# Mutating a minibinder against a winged helix-turn-helix regulator

An arginine on a loop, with a second arginine directly beside it, is the most distinctive residue of the site examined here. The target was a winged helix-turn-helix transcriptional regulator from Pseudomonadota, possibly a single domain of that protein, and the binder was an 81-residue minibinder. All structures and changes in binding were predicted by computer, and none was measured experimentally.

Target sequence: MSERPRTRRSSDPKVLERVRPCSVARSLQIIGDKWSFLVLREAYFGVRRYDEMREKLGIASNVLADRLARLVDAGVFDRVPYGSGSRRCEYRFTDMGRALYKPMIVMMAWGDRWLNPDAAPLRLRHRTCGNDFTPQVVCSECKEPLKANETDYFLRYELSVP

Starting binder sequence: GRPRTPEDEEEDRFFDDMLMIFLIEAKDEEQAARIEAFANALFDFRDRGGSAEEAYEEMAAFAEEQGIDIDAALEEYERRQ

Backbone model:
Amino acid sequence: MSERPRTRRSSDPKVLERVRPCSVARSLQIIGDKWSFLVLREAYFGVRRYDEMREKLGIASNVLADRLARLVDAGVFDRVPYGSGSRRCEYRFTDMGRALYKPMIVMMAWGDRWLNPDAAPLRLRHRTCGNDFTPQVVCSECKEPLKANETDYFLRYELSVP
Amino acid sequence: GRPRTPEDEEEDRFFDDMLMIFLIEAKDEEQAARIEAFANALFDFRDRGGSAEEAYEEMAAFAEEQGIDIDAALEEYERRQ
């Protein structure tokens, strides 16, 4: 086993295109469209029905239908009947879908800071401690804030390039 | 109307899935609006105790009127299962 970490960054587009095992790239195939991510945002605010999402997002009907189908196929949503006497299904988060909450609030905090510093429209309150909060991303081992220039990367296995 | 059974829930899921496939393939917002209006009417019929067999017949007739290939939509539904 190597004792020294090695920092490597691939700049070769062909390595990325050759289906390198990359969790970010695979995530983007599911949520890498702005409409897919904005649908997730509405769902976290409790919007679960197609017609309500269409109205709130101002999205073309066929685009919304396609994005919802992709999120169901990916396992982010389940389609479930709602309410006694309900005629339509609604989209409810799976465990996988609920896990996207953390990346979403981190993206919102980034957008508030850099894109909307004078008019951040939403505050988050943590029910457990009662305080308004901003999400922080920390190392799981030492709890210090993460910094890109203090991260080393190691491949779990060798990439095969034909 | 009548209380929903697990079979009713499965049947209504099928209809909702099929109608979403129609929406994905909609040619324009006018056709999408007609699909939504039809969906509302179909589920109102189901809520009043209308049979799944009759609902399917109405959906097939609607698809034909709209130029929607219901057999292709059914194949897509089966693929998504």

Each variant was built on, and compared with, the best design so far, called the working design. All mutations were in the binder. The starting design could not be placed on the target with confidence, so its residues had no reliable contacts.

## 1. Position 39

The first variant put glutamate in place of Ala39, a helix 2 residue with no known partner. Predicted affinity was lower, and the mutation was dropped. The larger, charged side chain produced no reliable pose, leaving the cause unclear.

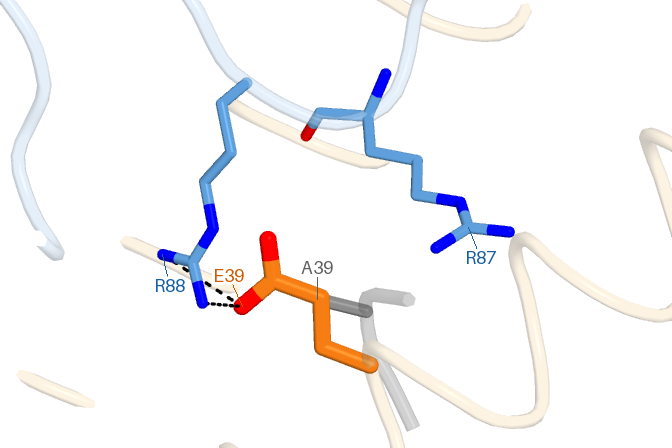
Glutamate in place of Ala39 near target Arg87 and Arg88, with the old side chain gray, the new one orange and target residues blue. These views use one predicted model apiece and draw its polar contacts as dashes; the text counts only contacts that most of the models share.

## 2. Positions 17 and 29

Glutamate in place of Asp17, in helix 1, was paired with aspartate in place of Glu29, in helix 2. Neither original acid had an assigned contact. The variant had lower predicted affinity and was discarded. Both mutations altered reach while preserving charge, but its placement was too uncertain to show which mattered.

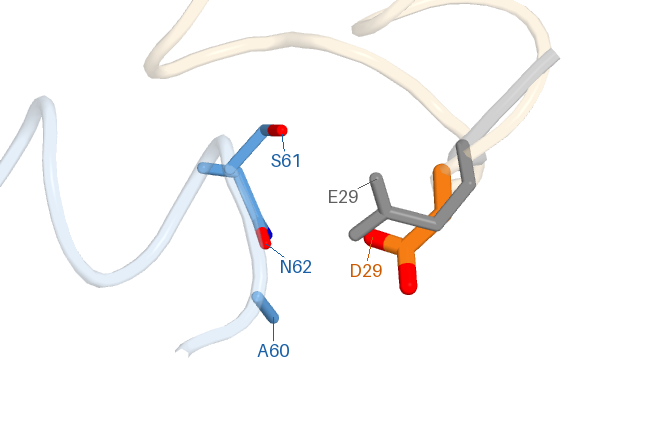
Aspartate in place of Glu29, with target Ala60, Ser61 and Asn62.

## 3. Positions 43 and 80

This variant carried tyrosine in place of Phe43 (helix 2) and histidine in place of Arg80 (helix 4), both without established partners. Predicted affinity fell, so neither was kept. The binder had gained a hydroxyl and largely lost a positive charge, and no dependable complex emerged to separate the effects.

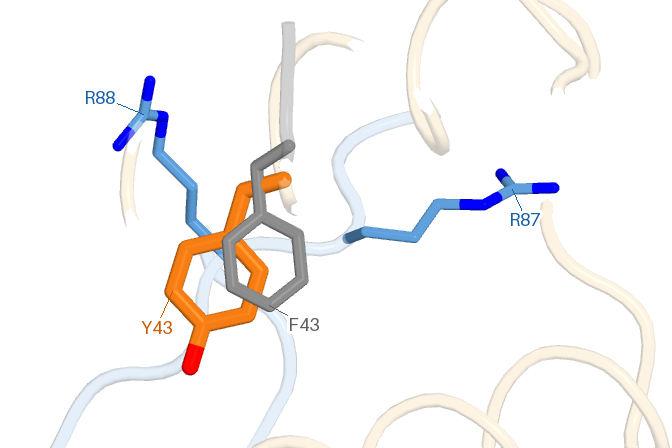
Tyrosine in place of Phe43, with target Arg87 and Arg88.

## 4. Positions 20 and 24

Helix 1 received aspartate in place of Met20 and glutamate in place of Ile24, whose contacts were unknown. The pair lowered predicted affinity and was rejected. The pose stayed uncertain, although acids a turn apart may have spoiled a hydrophobic face of the helix.

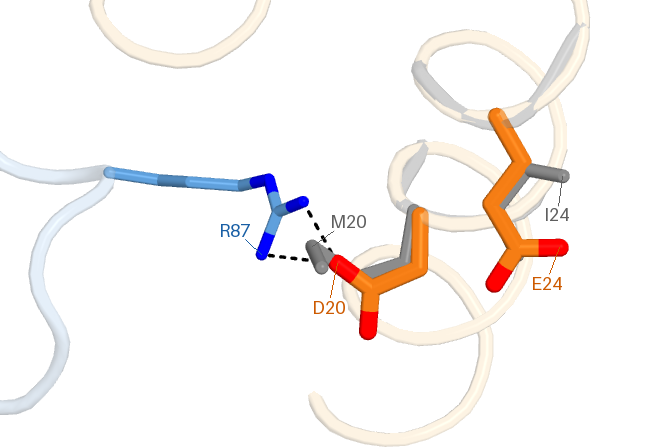
Aspartate in place of Met20 and glutamate in place of Ile24, with target Arg87 and the old binder superposed on the new pose.

## 5. Position 20

Histidine in place of Met20 was tested alone, again with no defined contacts for the methionine. Predicted affinity was lower, and methionine stayed. No interface could be assigned, but this result and the previous one were consistent with a preference for a nonpolar side chain.

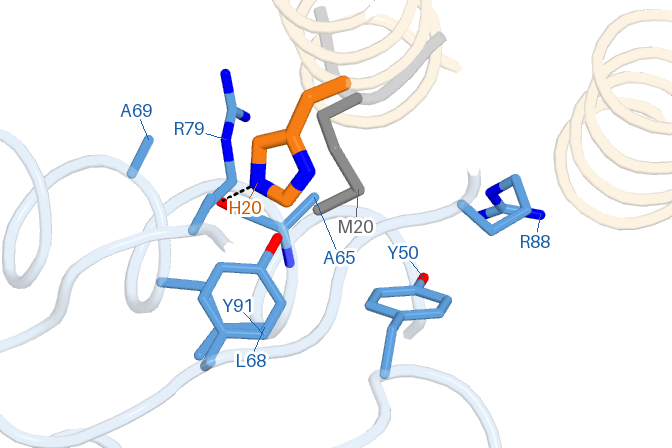
Histidine in place of Met20, with target residues including Tyr50, Ala65 and Tyr91.

## 6. Positions 29 and 47

Aspartate in place of Glu29 returned, now with glutamate in place of Asp47. Neither helix 2 residue had a known partner. The starting design remained the working design, as the variant's predicted affinity was lower. Shortening one acid and lengthening another left the binder unplaced, with no contacts to explain the decline.

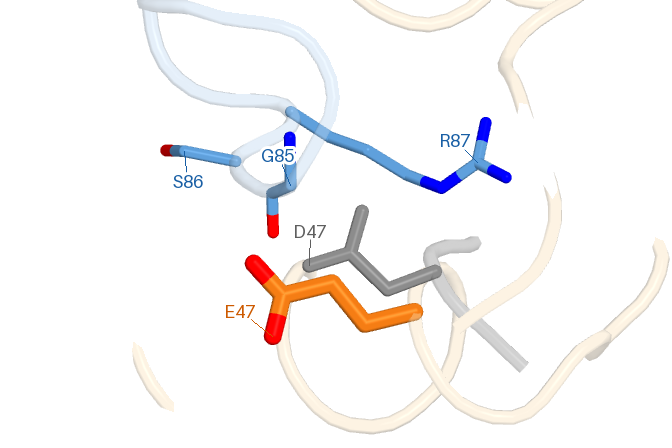
Glutamate in place of Asp47, with target Gly85, Ser86 and Arg87.

## 7. Positions 4 and 39

Tryptophan in place of Arg4, in the N-terminal loop, accompanied glutamine in place of Ala39. What the original residues touched was undetermined. Predicted affinity went down, and both were set aside. The pose was again unreliable. Position 39 had now been enlarged twice without benefit, though the tryptophan could equally have been responsible here.

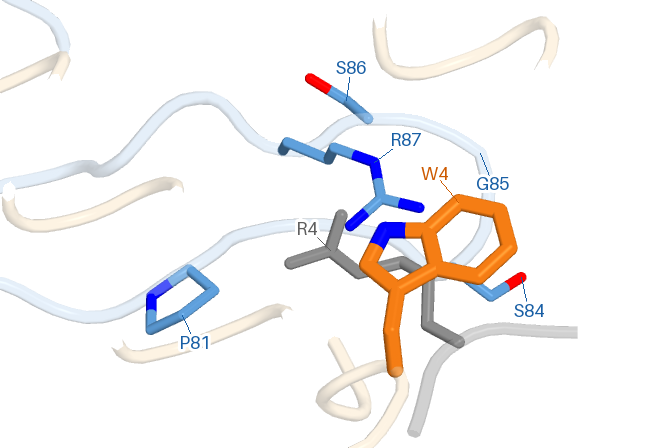
Tryptophan in place of Arg4, with target Pro81 and Ser84 through Arg87.

## 8. Position 23

The single mutation was asparagine in place of Leu23, a helix 1 residue with no assigned contacts. It gave lower predicted affinity and was not retained. The variant had no trustworthy pose, but asparagine is more polar than leucine and less suited to helices, and either property might have contributed.

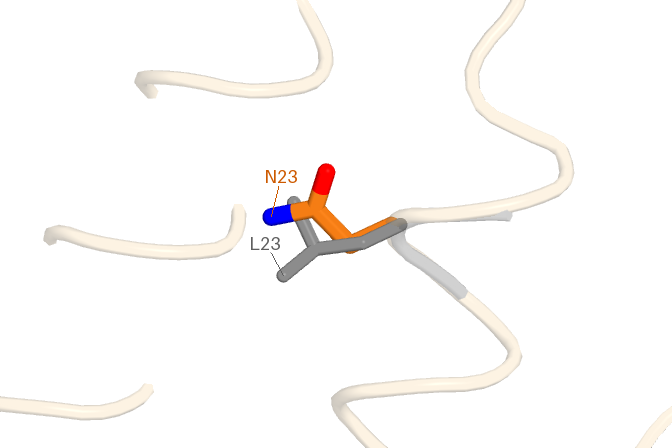
Asparagine in place of Leu23, with the old binder superposed on the new pose and no target residue near enough to draw.

## 9. Positions 17 and 20

Asparagine in place of Asp17 was combined with phenylalanine in place of Met20, at helix 1 positions whose partners remained unknown. Predicted affinity was lower than for the working design, which was kept. The complex remained unresolved. Either the lost charge or a rigid ring replacing flexible methionine could have been the cause.

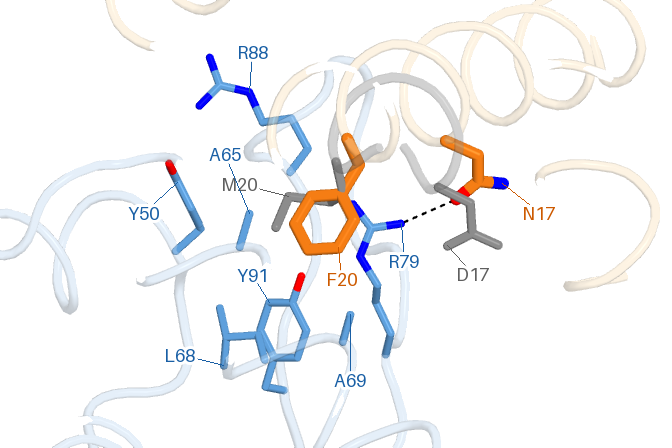
Phenylalanine in place of Met20 and asparagine in place of Asp17, with target residues including Tyr50, Ala65 and Arg79.

## 10. Positions 16 and 46

This variant introduced glutamate in place of Asp16 (helix 1) and leucine in place of Arg46 (helix 2), neither of which had a defined contact. Predicted affinity was higher, and the variant became the working design.

The binder now adopted a confident pose. Its Glu16 formed a salt bridge with target Arg88, packed against target Cys89 and hydrogen-bonded to that cysteine's backbone. Its Leu46 lay against target Arg87. The longer acid probably reached Arg88 more easily, while leucine removed a positive charge near Arg87 and offered nonpolar surface to its long side chain. The individual contributions were not separated.

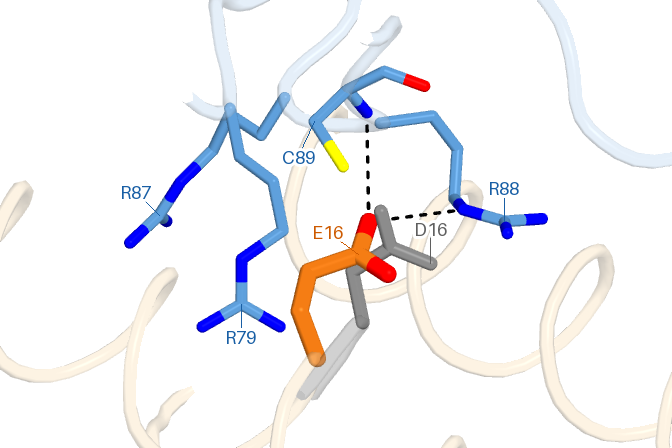
Glutamate in place of Asp16, with target Arg79, Arg87, Arg88 and Cys89.

## 11. Positions 12 and 40

Serine in place of Asp12 (helix 1) came with aspartate in place of Asn40 (helix 2). Asp12 had packed and formed a salt bridge with target Arg87, and Asn40 had hydrogen-bonded to target Arg88. Predicted affinity was much higher, and both mutations were carried forward.

Ser12 still packed against Arg87 and hydrogen-bonded to both its side chain and backbone, while Asp40 formed a salt bridge with Arg88. A negative charge had in effect moved from one target arginine to the other. The small hydroxyl may have fitted the loop more closely and the new acid may have secured Arg88, but neither was tested alone.

Elsewhere, binder Arg4 left target Pro81 and hydrogen-bonded to the backbone of target Ser86. Binder Glu16 lost its hydrogen bond to target Cys89, and binder Arg13 came to rest against the like-charged target Arg79.

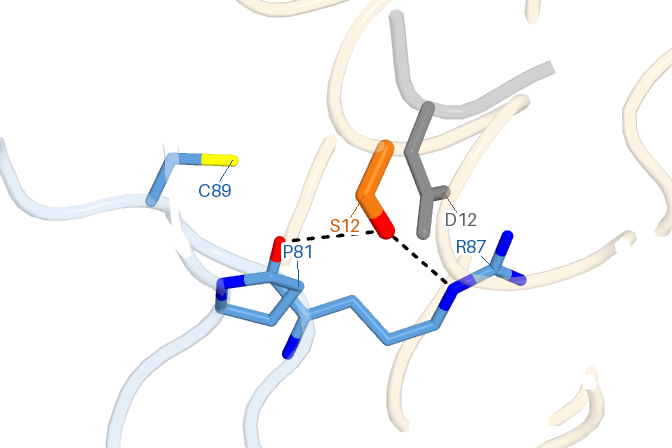
Serine in place of Asp12, with target Pro81, Arg87 and Cys89.

## 12. Positions 23 and 47

The mutations were glutamine in place of Leu23 and asparagine in place of Asp47. Leu23 had packed against target Tyr50, while Asp47 had rested on target Ser86 and hydrogen-bonded to the backbone of target Arg87. Predicted affinity dropped sharply, and the variant was discarded.

The confident pose was lost. A polar amide probably covered the tyrosine ring poorly, in keeping with the earlier asparagine at position 23. Neutralizing Asp47 may also have weakened the hold on the positively charged loop.

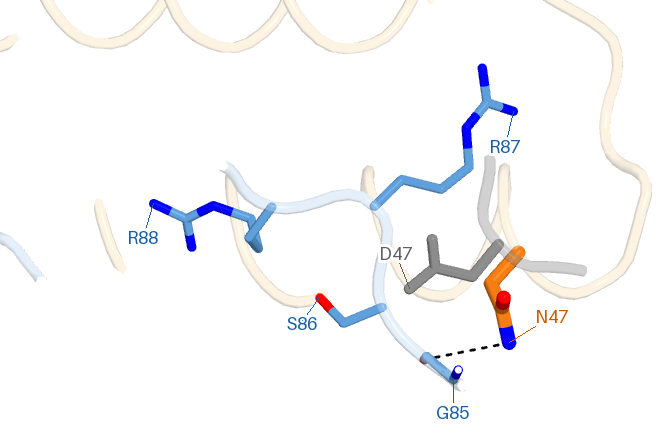
Asparagine in place of Asp47, with target Gly85 through Arg88.

## 13. Positions 32 and 39

Helix 2 received arginine in place of Ala32 and leucine in place of Ala39. These alanines had only grazed target Ser61 and Arg88, respectively. The result was a far lower predicted affinity, and both alanines stayed.

The binder could no longer be positioned reliably. Light contact may have reflected limited room, which would fit the decline in every variant that enlarged position 39. The new arginine also added positive charge facing an arginine-rich site, so the loss could not be assigned to one mutation.

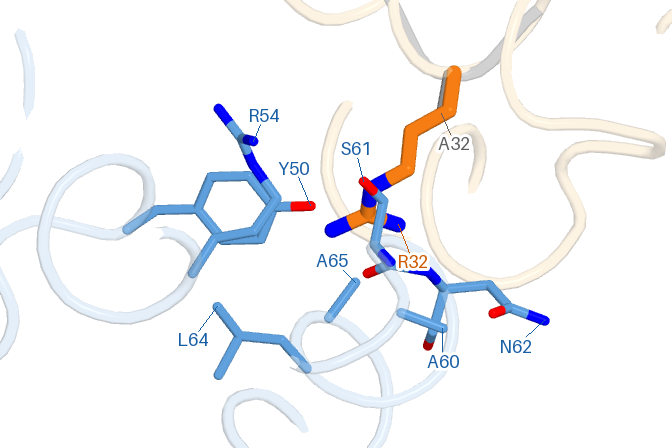
Arginine in place of Ala32, with target residues including Tyr50, Arg54 and Ser61, and the variant superposed on the earlier design's pose.

## 14. Position 13

Isoleucine in place of Arg13 was the only mutation. This helix 1 arginine had packed against target Arg79, bringing positive charges close together. Predicted affinity rose, making this variant the working design.

Ile13 packed against both Arg79 and Pro81 of the target. It most likely helped by relieving repulsion while preserving nonpolar contact. Binder Arg4 and Glu9 also gained packing on target Tyr82, as did binder Leu23 on target Ala65. Arg4 and Ser12 gave up their hydrogen bonds to the backbone of the target loop.

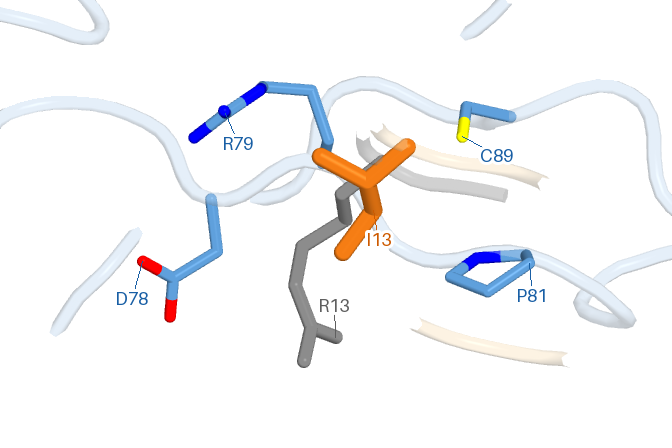
Isoleucine in place of Arg13, with target Asp78, Arg79, Pro81 and Cys89.

## 15. Positions 11 and 36

Charge was reversed with arginine in place of both Glu11 (helix 1) and Glu36 (helix 2). Glu11 had formed a salt bridge with target Arg87. Glu36 had formed one with target Arg54, hydrogen-bonded to target Tyr50 and Ser61, and packed against Tyr50 and Arg54. Predicted affinity was much lower, and the mutations were rejected.

No reliable pose survived. Both mutations put positive charge where an acid had met a target arginine, probably turning attraction into repulsion.

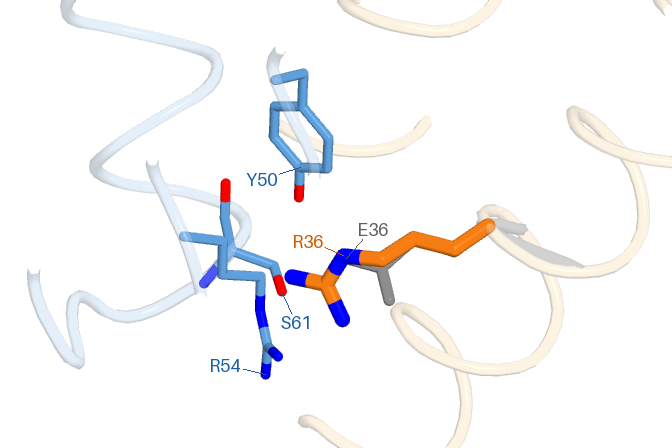
Arginine in place of Glu36, with target Tyr50, Arg54 and Ser61, and the variant superposed on the earlier design's pose.

## 16. Positions 11 and 43

Aspartate in place of Glu11 was paired with tyrosine in place of Phe43. Glu11 had been salt-bridged to target Arg87, and Phe43 had packed against target Arg87 and Arg88. Predicted affinity was essentially unchanged, and the working design was retained.

The shorter Asp11 only brushed Arg87, whereas Tyr43 kept the packing on both arginines. Unless the effects cancelled, this salt bridge was dispensable and the hydroxyl was tolerated in this background. That suggested the previous loss came from Glu36 or from added repulsion, more than from breaking the Glu11 bridge.

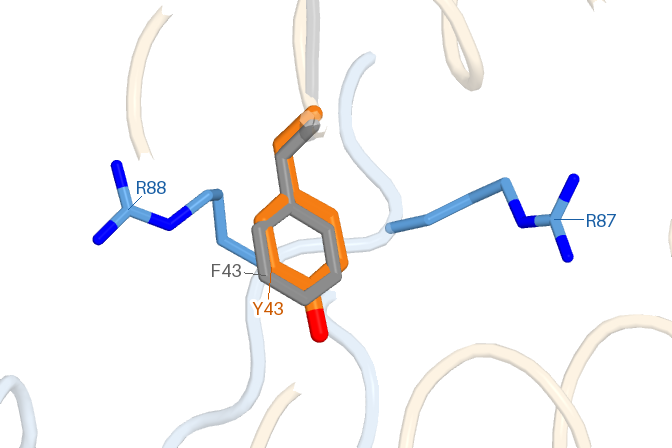
Tyrosine in place of Phe43, with target Arg87 and Arg88.

## The final design

Variant 14 was the best overall, with a confidently modelled interface and much higher predicted affinity than the start. It carried Ser12, Ile13, Glu16, Asp40 and Leu46.

Final binder sequence: GRPRTPEDEEESIFFEDMLMIFLIEAKDEEQAARIEAFADALFDFLDRGGSAEEAYEEMAAFAEEQGIDIDAALEEYERRQ

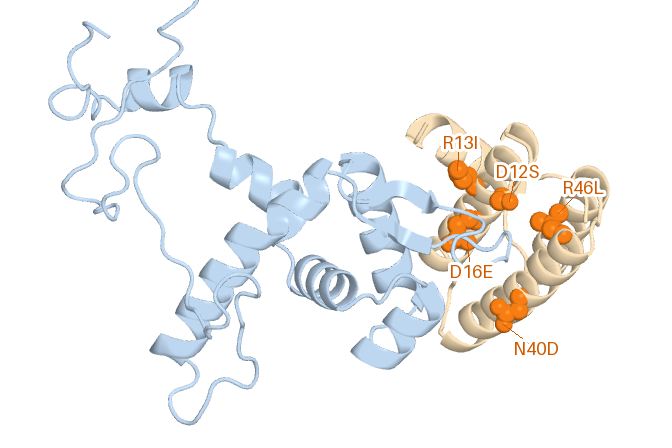
The final complex, with the target pale blue, the binder pale orange and side chains that differ from the start as orange spheres.

## What the predictions favor at this site

The predictions favored a binder that surrounds the target's loop arginines with both polar and nonpolar groups. Target Arg88 took salt bridges from binder Glu16 and Asp40. Target Arg87 took hydrogen bonds from Ser12 and, through its backbone, Asp47, with packing from Leu46 and an aromatic ring at position 43. Beside target Arg79 and Pro81, a nonpolar residue was preferred to arginine at binder position 13, the only gain traced to a single mutation.

On the target's helices, the model favored keeping binder Glu36 against Arg54, Tyr50 and Ser61, and hydrophobic Met20, Leu23 and Ile24 over the patch formed by Tyr50 and Ala65. Binder Asp17 and Arg80 added salt bridges to target Arg79 and Asp73, and binder Glu29 hydrogen-bonded to target Ser61, although their individual importance was not established.

The predictions argued against positive charge facing the target's arginines, polar residues at binder positions 20, 23 and 24, and larger side chains at 32 and 39. Several of these cautions rested on paired mutations or uncertain poses.